Q: The target is a DUF493 domain-containing protein from Bacteroidota: MEDLEALLGRLREKLSEQSWPDVYFFKFIVPTDNEKIGMIYAMFDDSADIQMHESKSNKYTSVSIKTVMIDVESILDIYRKASKIEGIISL

The starting binder is this nanobody, with both chains numbered sequentially: QVQLVESGGGLVQPGGRLRLSCAASGFTSSNIMVQWYRQSPGTERELVAAIFLSDGVTDYGDSVKGRFTISRDNAKTTVYLEMNSLKPEDTATYYCSALYLLVEYWGRGTQVTVSS

Computed backbone of the complex, before any changes:
Amino acid sequence: MEDLEALLGRLREKLSEQSWPDVYFFKFIVPTDNEKIGMIYAMFDDSADIQMHESKSNKYTSVSIKTVMIDVESILDIYRKASKIEGIISL
Amino acid sequence: QVQLVESGGGLVQPGGRLRLSCAASGFTSSNIMVQWYRQSPGTERELVAAIFLSDGVTDYGDSVKGRFTISRDNAKTTVYLEMNSLKPEDTATYYCSALYLLVEYWGRGTQVTVSS
């Protein structure tokens, strides 16, 4: 059974193999909903490069974020916050 | 561990129908997008349909819109693809996939053959 903390534990091990701070790329997909998109934007500050693209049918939106992250735990915290958004797909 | 198992494929006449099933296990959240893809020999994989398990939002590829329906059961453990008005060009291996927290999971596929 795969839960969030088990997957984040494996991600922590992988990310700890590189040096931080560094650039990290997040990608999320949600059913298209302005409130959900706004919740994603709210997780990042003004320095983040955020781009969004709606699917061809406009039924879902992908949000891509390029930003500097200071350490592994800050990355994992973003995924924890994202998991609270109903329907979010973290890639 | 996460598993996706497809079933329901087979041989059918043009104009016929089939229902494919994707049994999903090992997930702890409904924040999952389940997709059906298909592939014929010599072609690239084609997205057929998608469903968000959390709220049931669906989407379809243009070639199947109006003929195929993706749905989920109440327990959100099985996803279906109802295929109607089948055509020879629908012949393919159909794959179930799931996007869940940084990982894309795939089933083994089930064959659908539409032939006279």

A: Every structure and binding outcome here is a computational prediction, not a measurement.

Q: What does Met33→Phe do in the binder's CDR1?

A: Computed binding goes down, so the starting design remains the running best. The ring keeps methionine's contact with target Ile89 and adds Tyr60, but binder Asp62 loses its salt bridge to target Lys56, which may outweigh the gain.

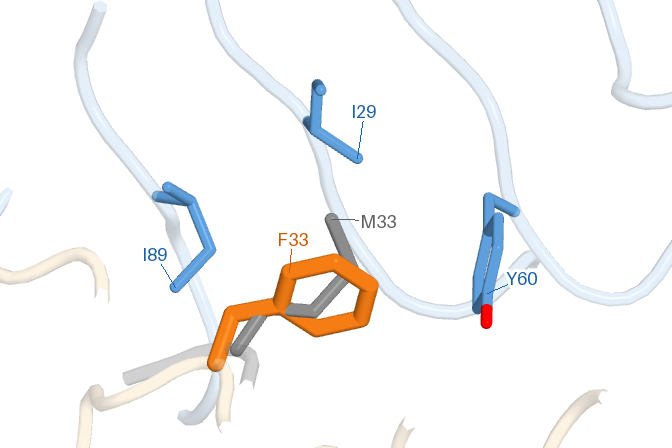
Met33→Phe near target Ile29, Tyr60 and Ile89, with the old side chain gray, the new one orange and target residues blue. Throughout, dashed lines are the polar contacts of just the one model drawn; only those that persist from model to model count as bonds in the text.

Q: And Val57→Thr in CDR2?

A: It is predicted to be advantageous and becomes the running best. Valine rests against target Lys59, while threonine also reaches Pro31. A similarly sized but more polar side chain may suit a spot beside lysine.

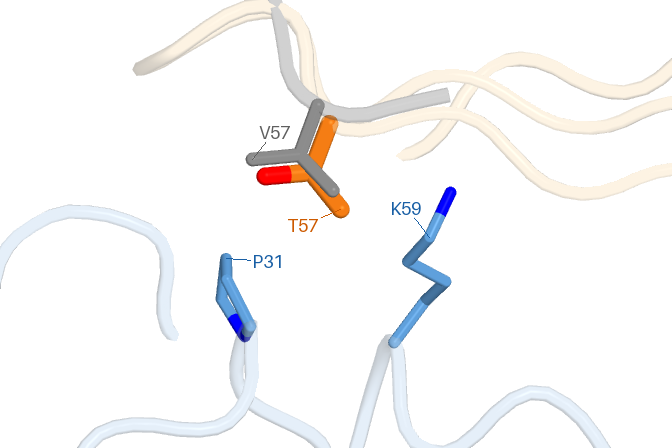
Val57→Thr with target Pro31 and Lys59.

Q: What about Ile32→Val + Leu101→Phe, in CDR1 and CDR3?

A: Computed binding goes up, and both mutations carry forward. Position 32 only grazes target Ile89 either way. Phe101 keeps leucine's contacts with target Leu4 and Leu7 and adds Leu8, Tyr79 and Ser90. The ring plausibly fills this largely hydrophobic, helical patch better, though the step doesn't separate the two mutations.

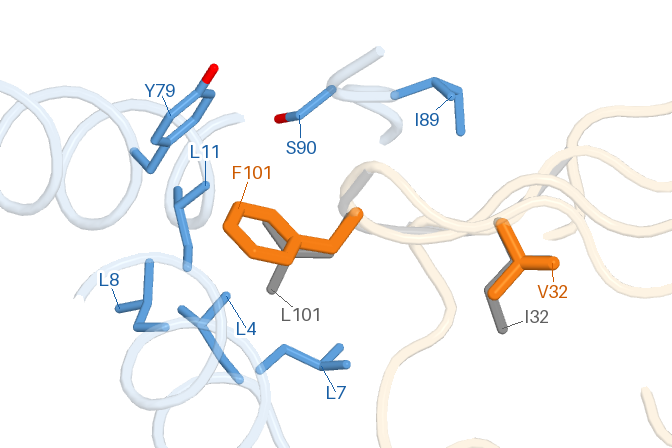
Ile32→Val + Leu101→Phe with target Leu4, Leu7, Leu8, Tyr79 and Ile89.

Q: How does Gly26→Pro + Tyr100→Phe + Phe101→Trp + Leu102→Tyr fare, in the same loops?

A: It is predicted to be severely damaging and is dropped. Proline, which lacks a backbone NH, loses Gly26's hydrogen bond to target Glu2. Trp101 trades target Leu8 for Ala82 and Ser83, while Tyr102 gives up packing against Tyr79 and Leu91. No single mutation can be blamed.

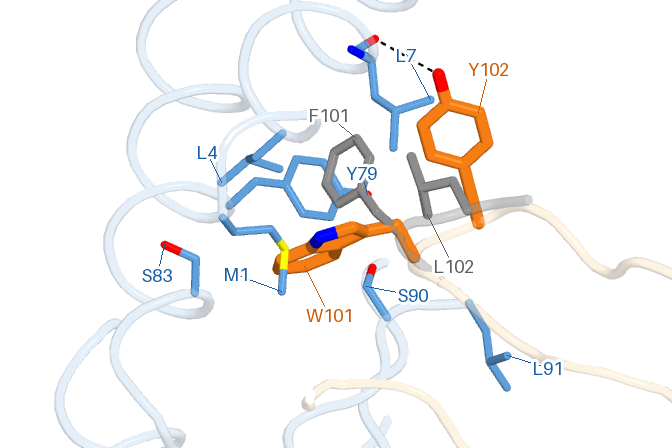
Phe101→Trp + Leu102→Tyr with target Leu7, Tyr79, Ser83 and Ser90.

Q: What follows from Phe52→Asp + Asp59→Ser in CDR2?

A: Computed binding falls far below the running best, and the binder can't be placed reliably. Phe52 had covered target Ile29, Val30, Pro31, Tyr60 and Ile89, and Asp59 had hydrogen-bonded to target Ser57. A charge on that hydrophobic surface is a likely, but unproven, cause.

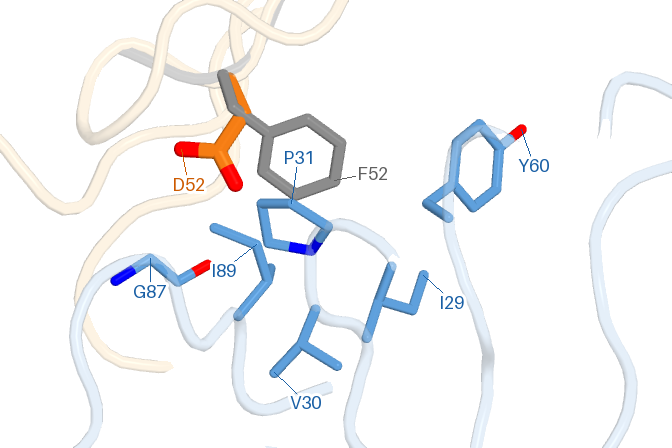
Phe52→Asp laid onto the earlier design's pose, with target Ile29, Pro31, Tyr60 and Ile89.

Q: And Asn31→Gln + Ser54→His, in CDR1 and CDR2?

A: The pair is predicted to be highly damaging. The longer Gln31 still hydrogen-bonds to the target backbone at Ser83 and Ile85, but no longer at Gly87. His54 presses against target Glu86 and Gly87, which serine only brushed. This target loop may not welcome extra bulk.

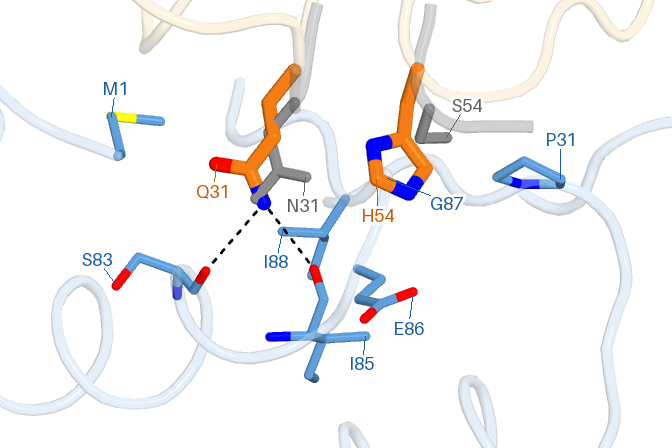
Asn31→Gln + Ser54→His with target Ser83, Ile85, Glu86 and Gly87.

Q: What happens with Leu99→Arg + Phe101→Asn in CDR3?

A: Computed binding goes down steeply, and the binder sits differently. Arg99 retains contact with target Leu91 and hydrogen-bonds to Tyr24, but the small, polar Asn101 hardly reaches the target. Losing the ring's packing probably contributes.

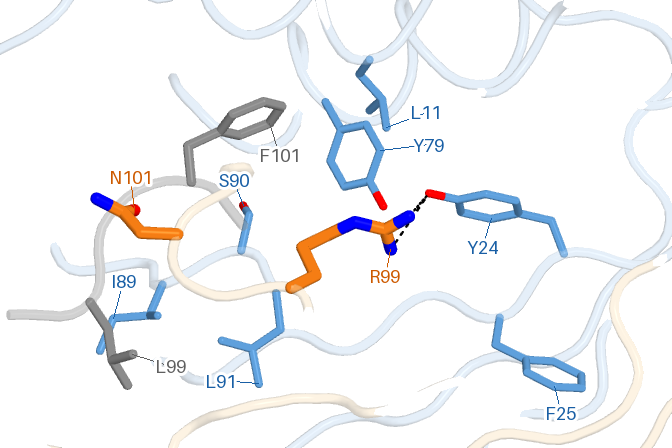
Leu99→Arg + Phe101→Asn with target Tyr24, Tyr79, Ser90 and Leu91.

Q: What of Phe52→Tyr + Ser54→Gly + Phe101→Thr + Val103→Trp, across CDR2 and CDR3?

A: This step is predicted to be very damaging, and no trustworthy arrangement of the complex emerges. It replaces both broadly packed phenylalanines, whereas Ser54 and Val103 had little or no steady contact. The rings are therefore the likelier suspects.

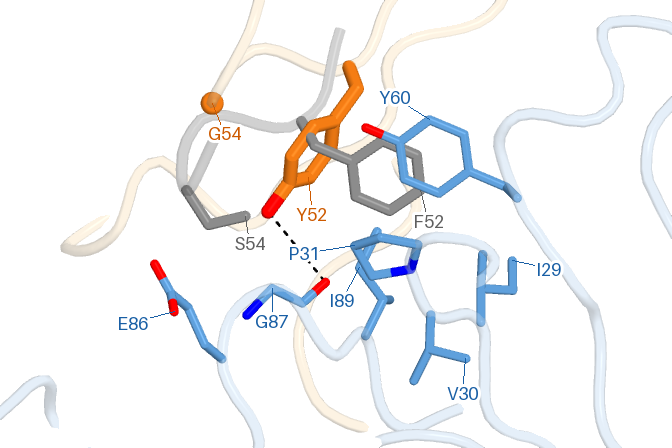
Phe52→Tyr + Ser54→Gly with target Pro31, Tyr60, Glu86 and Ile89.

Q: And Thr28→Ser + Thr58→Ala + Tyr100→Phe + Glu104→Gln, across all three CDRs?

A: Computed binding goes up, making this the running best. The contacts don't really explain why. Ser28 still touches target Met1 and hydrogen-bonds to Glu2's backbone, Ala58 still grazes Lys59, Phe100 still meets Leu7, and position 104 has no steady partner. The only gain is binder framework Val2 returning to target Glu2.

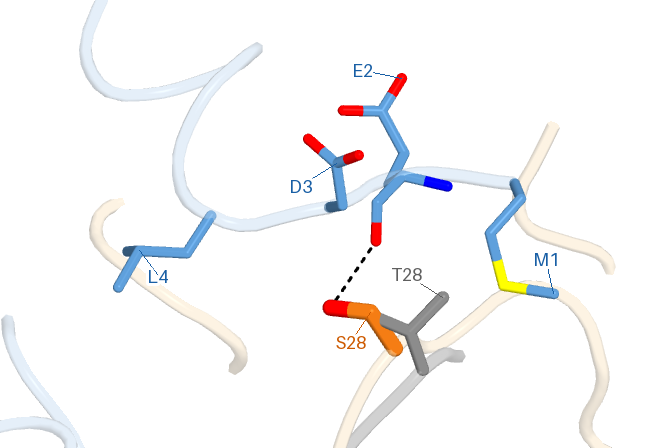
Thr28→Ser with target Met1, Glu2, Asp3 and Leu4.

Q: How about Phe52→His + Thr57→Pro + Phe100→Leu + Leu102→Ile, in CDR2 and CDR3?

A: Computed binding drops sharply, with no dependable placement of the binder. All four original residues touched the target, with Leu102 nestled against Leu11, Tyr79 and Leu91 and paired backbone to backbone with Ser90. Histidine's polarity, proline's rigidity or the reshaped CDR3 side chains could each contribute.

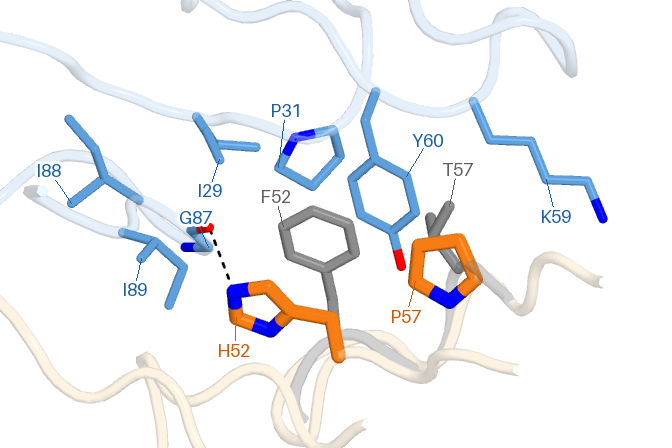
Phe52→His + Thr57→Pro with target Ile29, Pro31, Lys59 and Tyr60.

Q: What does Leu99→Val do in CDR3?

A: It is predicted to be tolerated, without displacing the running best. Packing shifts from target Leu91 to Ile89, apparently an even hydrophobic exchange, and binder Tyr105 gains a hydrogen bond to target Glu2.

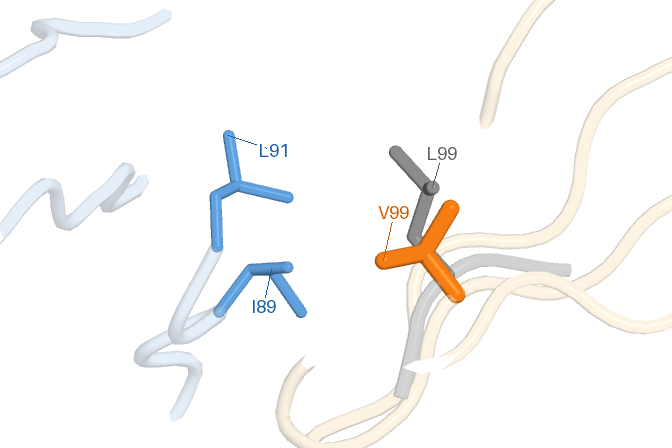
Leu99→Val with target Ile89 and Leu91.

Q: And Asp55→Trp in CDR2?

A: Computed binding goes down a long way. Tryptophan keeps the contact with target Pro31 and adds Lys36 and Glu86, so lost contacts aren't the explanation. A bulky hydrophobic ring may suit these charged neighbours less well than a small acid does.

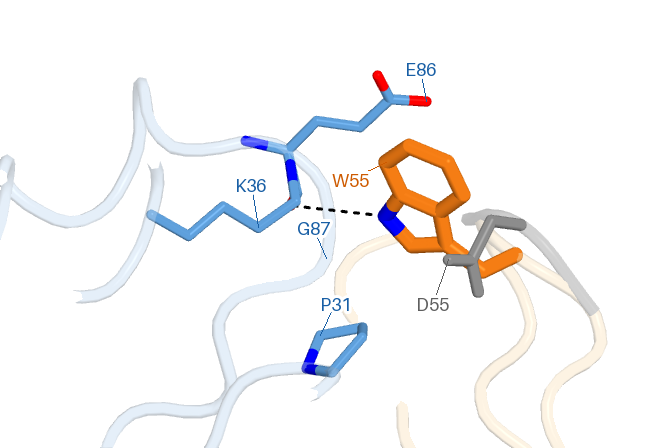
Asp55→Trp with target Pro31, Lys36, Glu86 and Gly87.

Q: What about Phe101→Ser in CDR3?

A: It is predicted to be damaging. Serine only skims target Leu4, Leu7 and Ser90, and loses Leu8 and Tyr79. Binder Phe100 and Leu102 also lose their contacts with target Leu7 and Leu11, respectively, suggesting that the ring helps seat the whole loop.

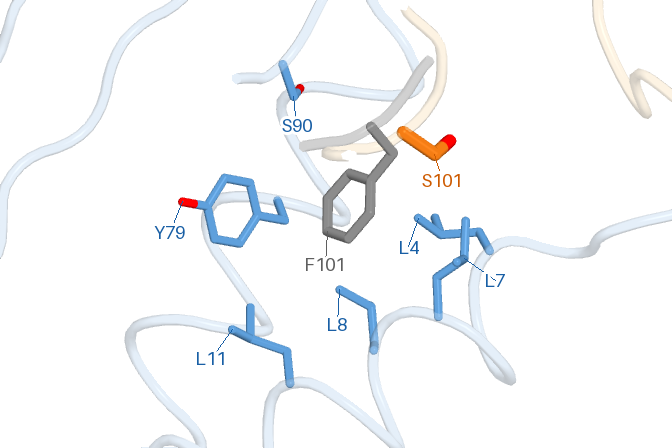
Phe101→Ser with target Leu4, Leu7, Leu8 and Tyr79.

Q: How does Phe52→Val fare in CDR2?

A: Computed binding goes down. Valine keeps target Pro31 and Tyr60 and picks up Gly87, but loses Ile29, Val30 and Ile89. New contacts from binder Met33, Ala50 and Ser54 don't compensate, so this surface seems to need breadth as well as hydrophobicity.

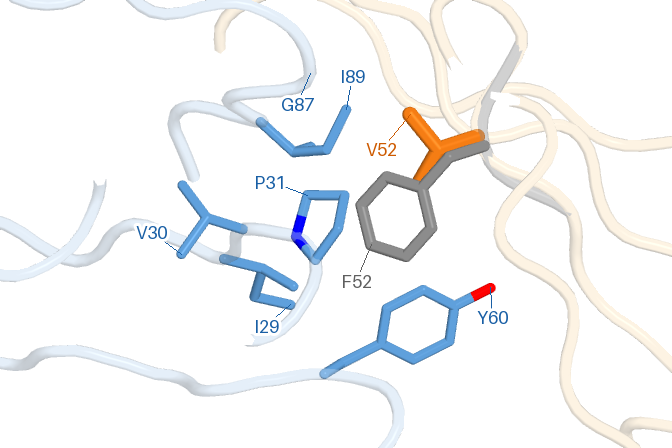
Phe52→Val with target Ile29, Val30, Pro31, Tyr60 and Ile89.

Q: And Asn31→Lys in CDR1?

A: This mutation is predicted to be damaging. Lysine keeps the hydrogen bond to target Ser83's backbone, but loses the one to Gly87 and the packing against Gly87 and Ile88. Binder Val2 and Gly26 also let go of target Glu2. Asparagine's short amide, both donor and acceptor, probably matches the target backbone better.

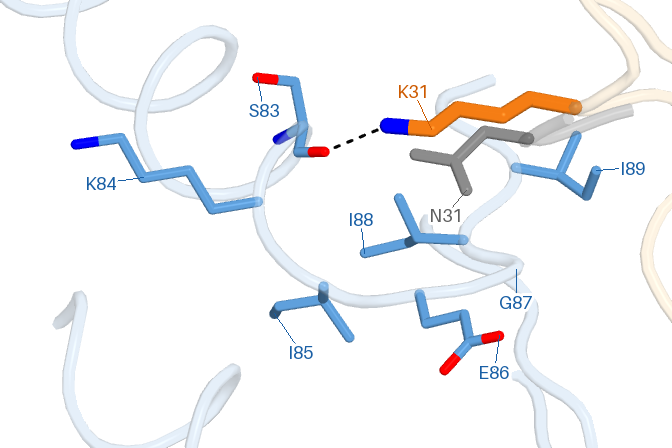
Asn31→Lys with target Ser83, Gly87 and Ile88.

Q: What does Phe27→Ile do in CDR1?

A: Computed binding is about unchanged, and the running best stands. Phenylalanine just brushes target Met1 and isoleucine just brushes Glu2, suggesting a peripheral position. Binder Phe100 and Phe101 gain contacts with target Asp3 and Leu11, respectively, without evident benefit.

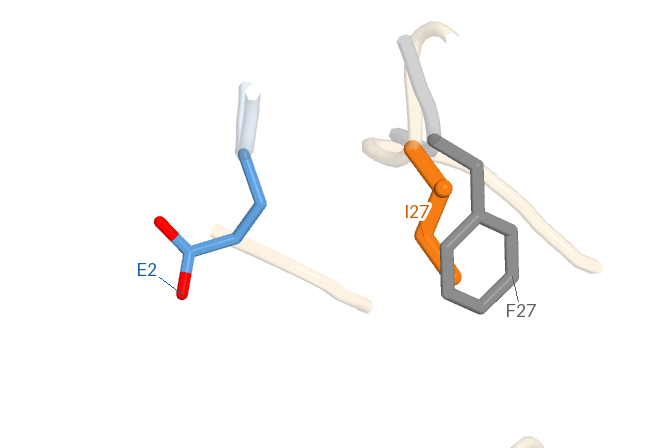
Phe27→Ile with target Glu2.

Q: Which design is best overall?

A: The one carrying Thr28→Ser + Ile32→Val + Val57→Thr + Thr58→Ala + Tyr100→Phe + Leu101→Phe + Glu104→Gln. Its computed binding is far above the start's, and its interface is confidently predicted: QVQLVESGGGLVQPGGRLRLSCAASGFSSSNVMVQWYRQSPGTERELVAAIFLSDGTADYGDSVKGRFTISRDNAKTTVYLEMNSLKPEDTATYYCSALFFLVQYWGRGTQVTVSS

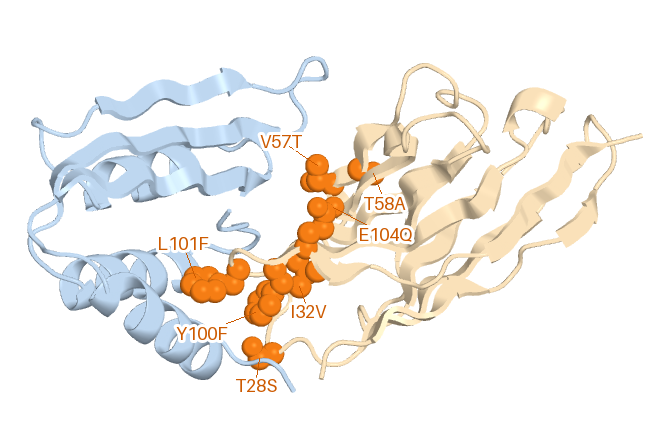
The final complex, with the target pale blue, the binder pale orange and side chains that differ from the start as orange spheres.

Q: What does this target want from a binder?

A: The predictions favor two phenylalanine anchors. Binder Phe52 covers the target's strand residues Ile29 to Pro31 and Tyr60, plus Ile89. Binder Phe101 lies against the target's helical Leu4, Leu7, Leu8 and Tyr79, flanked by an aromatic at 100 and by Leu102, whose backbone pairs with target Ser90.

Around these anchors, they favor compact polar side chains: Asn31 for the target backbone at Ser83 and Gly87, Thr57 beside target Pro31 and Lys59, and Asp55 rather than a large ring. Binder positions 27 and 99 tolerate the hydrophobic swaps tried.

They argue against shrinking either anchor or making it polar, lengthening residue 31, and assuming that added bulk helps just because it touches more of the target.